# Fitting a Nanobody to a Charged, Grooved Surface on a Response Regulator

The target is a response regulatory domain-containing protein from Pedobacter. Its chosen site poses a mixed chemical problem. Positive side chains (Lys80, Arg82, Arg103, Arg124, Lys125, Lys129) crowd around a few negative ones (Glu102, Asp107), while Phe83, Leu86 and several prolines offer greasy patches between them. A binder has to match charge in some places and shape in others.

The starting binder is a nanobody, which meets this site mainly through its three CDR loops. It brings three arginines in CDR2: Arg50, Arg56 and Arg58. Residues are numbered sequentially along each chain.

Structures and binding effects here are all model predictions, so experiments might show something different.

Target sequence: MAIGLFLYSFLMERIVIQETDPAVLEVLDISLTEAGFEVHATDHCAPDFLDIIAAKQPHLVVLDFKLSGKEAIEVCNQIKQRFPHLPIIAVSCNYNINQDYERHGFDDYIRKPFDLDLLVKILRKHIPKV

Starting binder sequence: EVQLVESGGGLVQAGGSLGLSCSASGLTFSFNNVGWYRQAPGKQREFVARISTNGRTRYADTVKGRFTISRDNAKNTVYLQMNSLKPEDTAVYYCSSGFGAGIPYWGQGTLVTVSS

Predicted structure:
């Protein structure tokens, strides 16, 4: 019994999602949980975001890339310094996100509005594996 | 156990070229982000280049246009092609990879010396 619960926790695809729009955050949380992810959702990054990542040990992080992306870029840089190989995916309605995400070290991007099946596919492509 | 092994370092004249490779066991490069870093004497280790699982690449501004990172999934090997080398590129070059938010793995490094 205890071994089964332990193995289940290690086998779950764990993600941390940051999104300031509560409706988008709820959709992401529910939809990705139903797709089989272990989701840790938050609407803020400061001041404890890196500690959350350390504690939750996610396989990837999804960041809200708002407006010019200044806040998301700063957070992405902080994550890369502490967790250099952690995949970081930008979510944005910014038309130029496809050009901006590589410049600032994001591993991929997702435009809003998004197709759930496409979202799951992109996230799973970046889940670390042995 | 994860092991990363760099090779290809050496002495090269300024303006020349050199290719580095990094082979891994216990970790699959097509499933995990991989990067090259370098450390010059008396300096902190710095980022050089990164290849993500989807194949997209990123470079430090100081090497952009001169260095190319690539991956051969069949050989589980990542390469760093260094062109137009400058004396300031002299450093020990390290390959690094890891599993998500886990502790990063590092190779032992390979020395590149660029003479003027």
């Amino acid at each position: 019994m205890a071994i089964g619960l332990f193995l289940y926790s290690f086998l779950m695809e764990r993600i941390v999602i940051q999104e300031t729009d509560p409706a988008v955050l709820e959709v992401l949380d529910i939809s990705l949980t139903e797709a089989g992810f272990e989701v840790h959702a938050t609407d803020h990054c400061a001041p404890d975001f890196l500690d959350i990542i350390a504690a939750k040990q996610p396989h990837l992080v999804v960041l809200d890339f708002k407006l010019s992306g200044k806040e998301a870029i700063e957070v992405c840089n902080q994550i890369k310094q502490r967790f250099p190989h952690l995949p970081i995916i930008a979510v944005s309605c910014n038309y130029n996100i496809n050009q901006d995400y590589e410049r600032h070290g994001f591993d991929d991007y997702i435009r809003k509005p998004f197709d759930l099946d496409l979202l799951v596919k992109i996230l799973r492509k970046h889940i670390p594996k042995v | 156990e994860v092991q990363l092994v760099e090779s290809g370092g050496g002495l090269v004249q300024a303006g020349g070229s050199l290719g580095l490779s990094c082979s891994a066991s216990g970790l699959t490069f097509s499933f995990n982000n991989v990067g090259w870093y370098r450390q010059a004497p008396g300096k902190q280790r710095e980022f050089v280049a990164r290849i993500s699982t989807n194949g997209r690449t990123r470079y430090a501004d100081t090497v952009k246009g001169r260095f190319t990172i690539s991956r051969d999934n069949a050989k589980n090997t990542v390469y760093l092609q260094m062109n137009s080398l400058k004396p300031e590129d002299t450093a020990v070059y390290y390959c690094s990879s890891g599993f998500g938010a886990g502790i990063p793995y590092w190779g032992q490094g390979t020395l590149v010396t660029v003479s003027s």

Each step below is compared with the baseline, the best design so far.

## Step 1: Arg58 to His

Following the change of Arg58 to His in CDR2, binding to the target is predicted to be enhanced. In the starting design, binder Arg58 packs against target Gly105 but sits close to Lys80, another positive charge. His58 keeps the Gly105 contact, and its side chain adds a hydrogen bond to the backbone of Glu102. Binder Arg50 loses its salt bridge with Asp107 in this model. Relief from the repulsion near Lys80 probably helps. His58 joins the baseline.

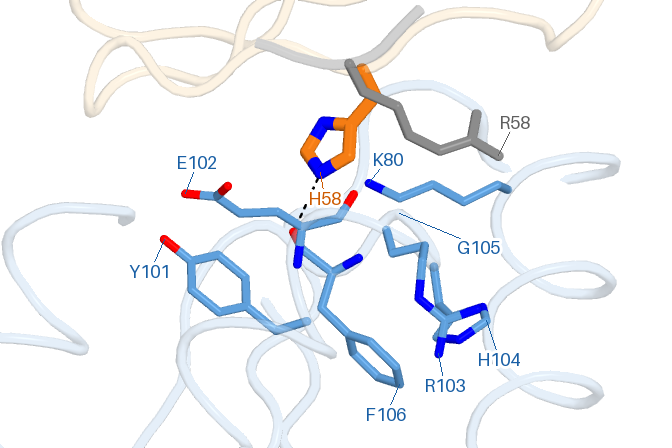
Arg58 to His near target residues Lys80, Glu102 and Gly105, with the old side chain in gray, the new one in orange and the target in blue. Only one of the repeated predictions is pictured each time, with dashes for its possible hydrogen bonds; a bond that most other predictions lack is treated as absent in the text.

## Step 2: Val34 to Ser and Arg56 to Ile

The pair Val34 to Ser (CDR1) and Arg56 to Ile (CDR2) improves predicted binding. Position 34 only grazes target His85 before and after. Arg56 had bonded to Tyr101 and formed a salt bridge with Glu102; Ile56 instead packs against Lys125 and His126. The whole binder shifts: Phe31 and Asn32 lose their contacts with Lys129 and Pro128, while Arg50 regains its salt bridge with Asp107 and the backbone of Asn33 bonds to His85. The new packing by isoleucine may contribute, but the pair was not separated. Both changes enter the baseline.

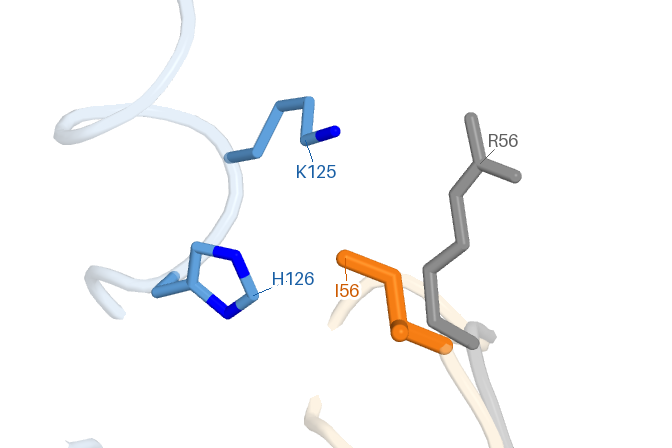
Arg56 to Ile beside target residues Lys125 and His126, with the old binder laid onto the new pose.

## Step 3: Ala101 to Ile

With Ala101 to Ile in CDR3, predicted binding weakens greatly. Ala101 packs on target Gln57 and Phe83, and its backbone bonds to Gln57. Ile101 touches more of the target, adding Ala54 and Leu86, yet that backbone bond disappears. The likely lesson is that extra bulk here costs more than its added contacts return. The baseline keeps Ala101.

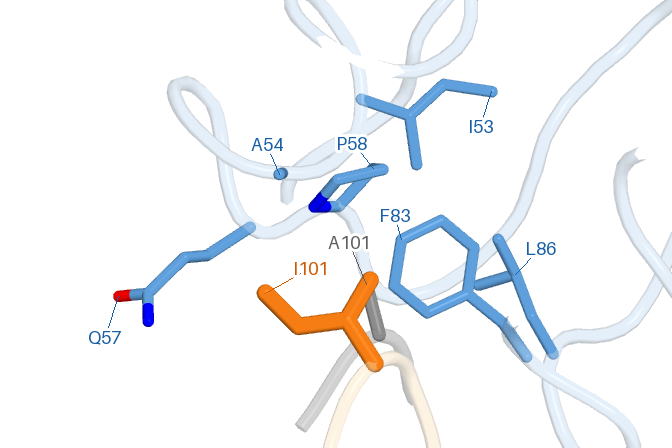
Ala101 to Ile among target residues Ala54, Gln57, Phe83 and Leu86.

## Step 4: Thr57 to Ile and Phe99 to Gln

Our model estimates that Thr57 to Ile (CDR2) with Phe99 to Gln (CDR3) boosts binding. Position 57 just brushes target Glu102 in both versions. Phe99 had packed on His59 and Pro128, whereas Gln99 makes no steady contact, and binder Thr53 also lets go of Pro128. The contacts therefore do not explain the gain, nor do they show which change matters. Both are carried forward.

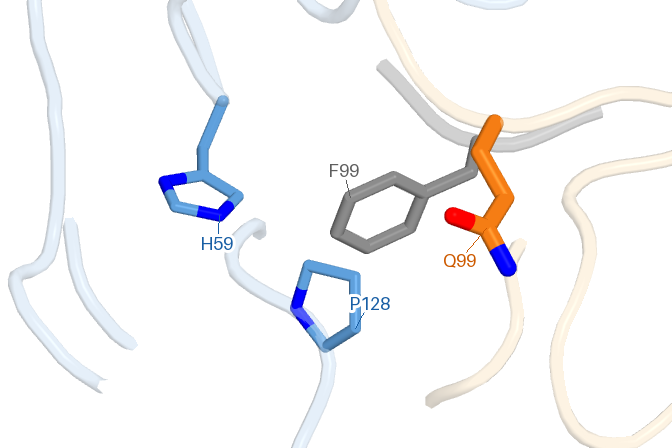
Phe99 to Gln near target residues His59 and Pro128.

## Step 5: Gly35 to Ala and Arg50 to Tyr

From what the model says, Gly35 to Ala (CDR1) and Arg50 to Tyr (CDR2) together likely diminish binding, and by a wide margin. Position 35 merely skims target His85 either way. Arg50 does more: it forms a salt bridge with Asp107 and its side chain bonds to the backbone of Gly105, despite having Lys80 close by. Tyr50 keeps only a hydrogen bond to Asp107. Losing the charge that pairs with Asp107 is a plausible cause, though the pair leaves some doubt. The baseline stands.

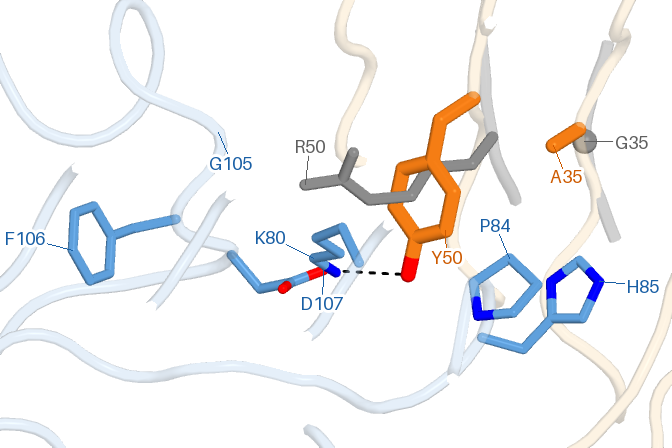
Arg50 to Tyr and Gly35 to Ala, with target residues Lys80, His85, Gly105 and Asp107.

## Step 6: Ser34 to Val and His58 to Lys

Following Ser34 to Val and His58 to Lys, binding to the target is predicted to be reduced. Val34 loses even the light touch on target His85. His58 had bonded to Glu102 and to the backbone of Asp107; Lys58 keeps the second bond but trades the first for one to Tyr101. Nearby, the Asn33 backbone gives up its bond to His85, and Arg50 its bond to the backbone of Gly105. Those losses may outweigh the new contact between Gln99 and Pro128. Neither change is kept.

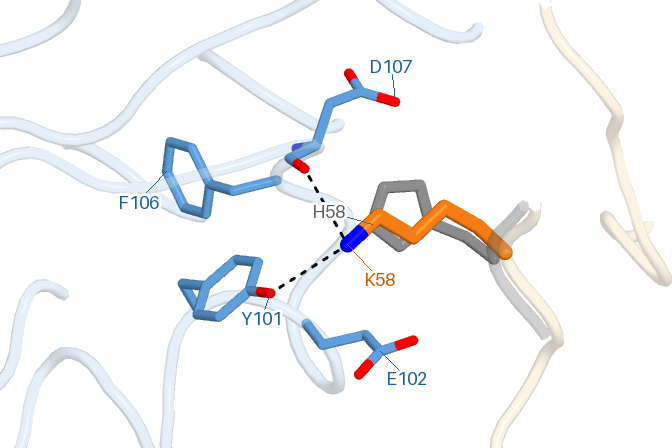
His58 to Lys near target residues Tyr101, Glu102 and Asp107.

## Step 7: Gly100 to Ile and Ala101 to Tyr

The pair Gly100 to Ile and Ala101 to Tyr, both in CDR3, weakens predicted binding severely. In the baseline, Gly100 lies lightly against target Phe83, His85 and Leu86, beside Ala101 on Gln57 and Phe83. The model cannot place the altered binder reliably, so its new contacts cannot be read. Two much larger side chains may simply not fit where two small ones did. The baseline is unchanged.

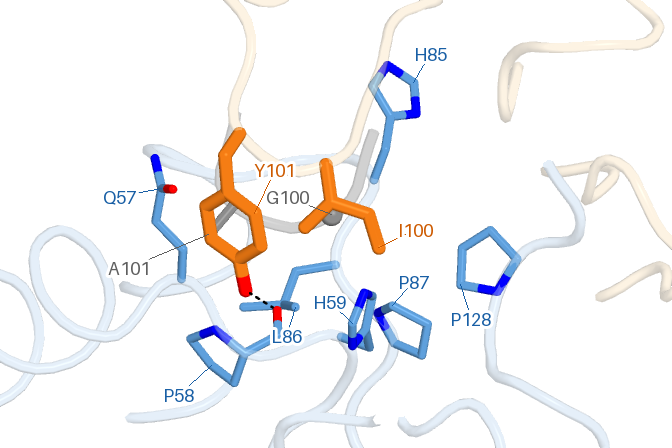
Ala101 to Tyr and Gly100 to Ile, with target residues Gln57, His59, His85 and Leu86.

## Step 8: Gly98 to Asn

With Gly98 to Asn in CDR3, predicted binding weakens. Gly98 hardly meets target His85, while Asn98 packs on it and its side chain bonds to the His85 backbone. Arg50 also picks up bonds to His85 and the backbone of Pro84. In exchange, the backbones of Asn33 and Ser97 both lose their bonds to His85, and Arg50 leaves the backbone of Gly105. The added side chain probably disturbs an arrangement that already worked. Gly98 stays.

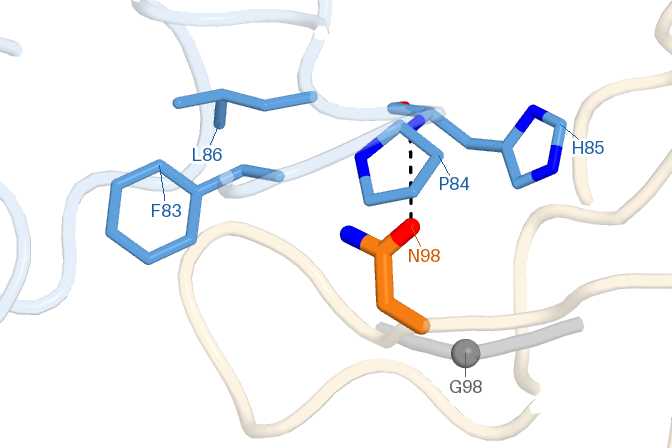
Gly98 to Asn around target residues Pro84 and His85.

## Step 9: Arg50 to Tyr and Gly100 to Asn

Our model estimates that Arg50 to Tyr with Gly100 to Asn greatly diminishes binding. Here Tyr50 has only glancing contact with target His85, Pro87 and Asp107, in place of Arg50's salt bridge. Asn100 is busy by comparison: it packs on His59, Pro87 and Pro128, and its side chain bonds to the backbone of His59. These additions do not rescue the design, perhaps because Asp107 has lost its charged partner. The baseline remains.

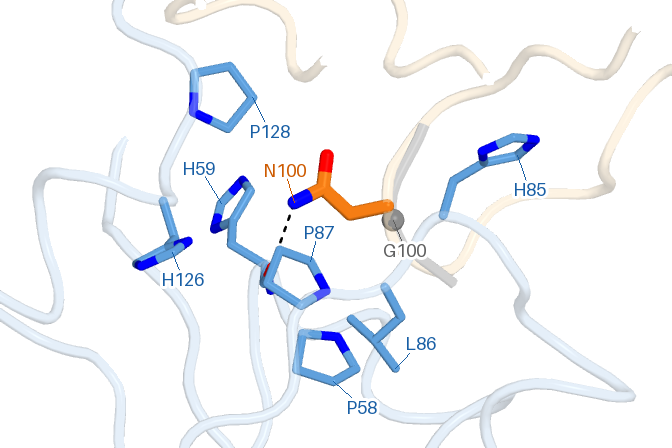
Gly100 to Asn among target residues His59, Leu86, Pro87 and Pro128.

## Step 10: Arg50 to Thr and Ser97 to Gly

From what the model says, Arg50 to Thr (CDR2) and Ser97 to Gly (CDR3) together likely diminish binding by a large amount. The baseline has Arg50 paired with target Asp107 and the Ser97 backbone bonded to His85. The predicted placement of the new design is too uncertain to compare contacts. Threonine carries no charge, so it cannot replace the salt bridge, but the share due to Gly97 is unknown. Both changes are dropped.

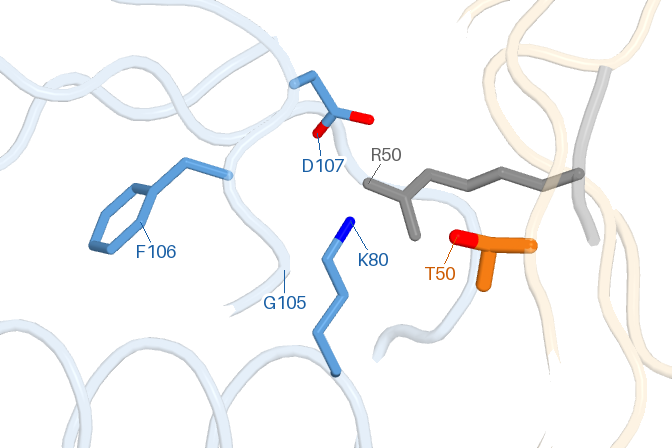
Arg50 to Thr near target residues Lys80, Gly105 and Asp107.

## Step 11: Ile56 to Val and Gly102 to Pro

Following Ile56 to Val (CDR2) and Gly102 to Pro (CDR3), binding to the target is predicted to be much reduced. Ile56 packs on target Lys125 and His126, and Gly102 lightly meets Gln57 and Phe83. No trustworthy position emerges for the altered pair. Valine is only slightly smaller than isoleucine, whereas proline is far stiffer than glycine, so the loop may be the greater problem; the pair cannot settle it. The baseline holds.

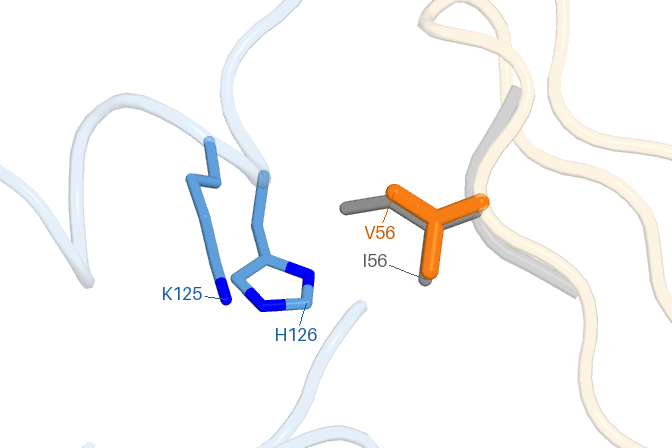
Ile56 to Val beside target residues Lys125 and His126, with the variant laid onto the earlier design's pose.

## Step 12: Ile56 to Pro and Gly100 to Arg

The pair Ile56 to Pro and Gly100 to Arg weakens predicted binding substantially. Pro56 scarcely reaches target Lys125 and no longer packs on His126. Arg100 packs on His59, Leu86, Pro87 and Pro128, and its side chain bonds to the backbones of His59 and His126. Binder His58 meanwhile stops packing on Glu102. Lost packing at position 56 may matter, but the long, charged Arg100 is tested alongside it. Neither is adopted.

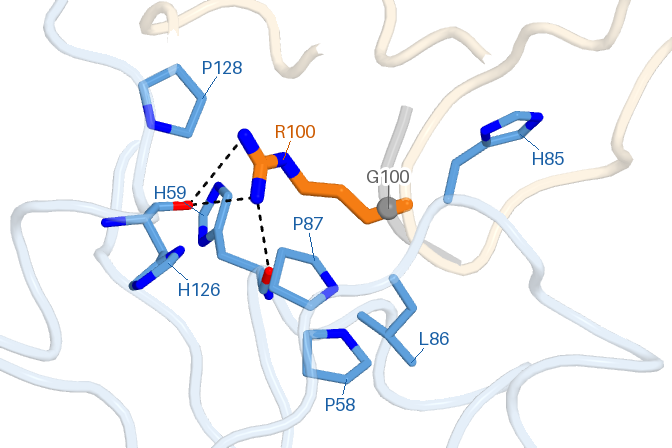
Gly100 to Arg among target residues His59, Leu86, Pro87 and His126.

## Step 13: Ile56 to Glu and Pro104 to Trp

With Ile56 to Glu (CDR2) and Pro104 to Trp (CDR3), predicted binding weakens greatly. The baseline packs Ile56 on target Lys125 and His126, and Pro104 on Pro84. The model gives no dependable arrangement for the replacements. Tryptophan is much bulkier than proline and may crowd its surroundings, though glutamate could be equally to blame. The baseline is retained.

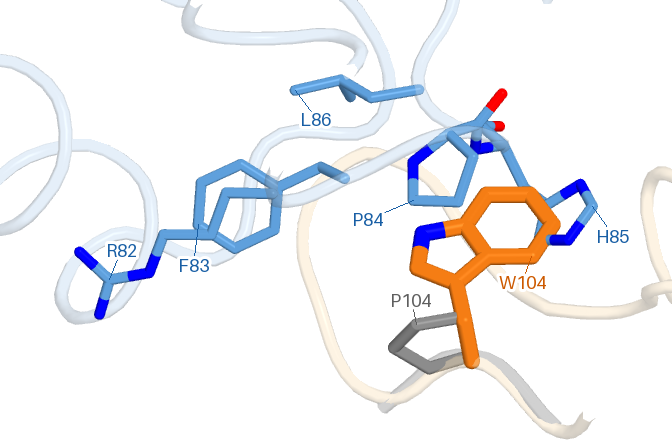
Pro104 to Trp near target residues Phe83, Pro84 and His85, with the variant laid onto the earlier design's pose.

## Step 14: Asn33 to His and His58 to Lys

Our model estimates that Asn33 to His (CDR1) with His58 to Lys (CDR2) diminishes binding. Asn33 holds target His85 by packing and by hydrogen bonds from both its backbone and its side chain. His33 packs on His85 and Pro128 but makes neither bond. Lys58 again swaps the bond to Glu102 for one to Tyr101. The lost bonds to His85 are a reasonable explanation, with Lys58 a possible contributor. The baseline keeps both original residues.

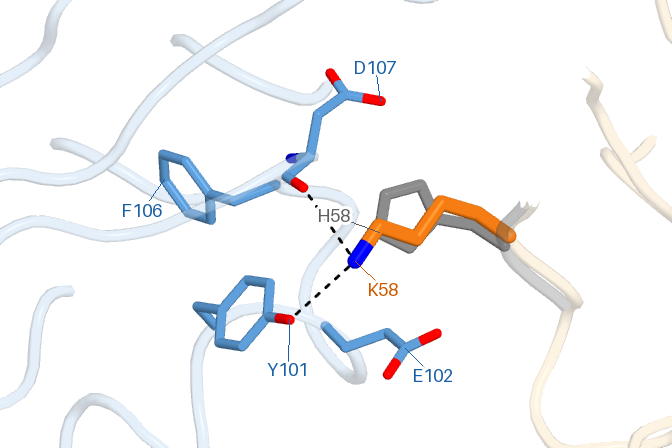
His58 to Lys, in the design that also carries Asn33 to His, near target residues Tyr101, Glu102 and Asp107.

## Step 15: Ile56 to Thr and Gly100 to Asp

From what the model says, Ile56 to Thr and Gly100 to Asp together likely diminish binding strongly. Thr56 makes no steady contact where Ile56 had packed on target Lys125 and His126. Asp100 packs on His59, but binder Asn54 loses its side-chain bond to the backbone of Ile127. The smaller, more polar threonine probably covers this patch poorly, though Asp100 may share the blame. The baseline is not replaced.

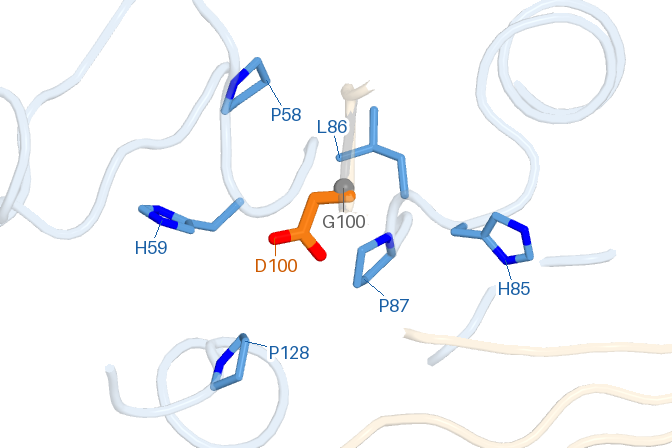
Gly100 to Asp near target residues His59, Leu86 and Pro128.

## The best design and what this target wants

The best design is the one reached at Step 4, carrying Val34 to Ser, Arg56 to Ile, Thr57 to Ile, Arg58 to His and Phe99 to Gln. Its predicted binding is far better than the start.

Final binder sequence: EVQLVESGGGLVQAGGSLGLSCSASGLTFSFNNSGWYRQAPGKQREFVARISTNGIIHYADTVKGRFTISRDNAKNTVYLQMNSLKPEDTAVYYCSSGQGAGIPYWGQGTLVTVSS

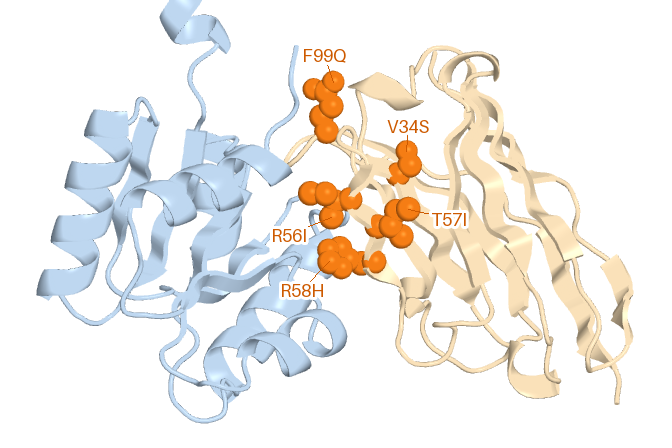
The whole final complex, with the target in pale blue, the binder in pale orange and the side chains that differ from the start as orange spheres.

The predictions favor a positive side chain at position 50, where arginine pairs with target Asp107; every design that replaced it fared far worse, always alongside another change. At position 58 they favor histidine over arginine, and probably over lysine, which was tested only in pairs. At position 56, isoleucine packs well on Lys125 and His126. Valine, proline, glutamate and threonine all came with large predicted losses, but each had a partner change in CDR3.

Asn33 appears valuable for its bonds to His85, a residue that Ser96 and Ser97 also hold. CDR3 seems to want small residues: Gly98 and Ala101 each did worse when enlarged alone, and every design with a larger residue at Gly100 did far worse, though never in isolation. Pro104 and Gly102 are best left alone until tested singly.

The broad advice is to match charge at Asp107, avoid extra positive charge near Lys80, and keep CDR3 slim. New contacts alone are a poor guide: several changes gained them and were still predicted to bind less well.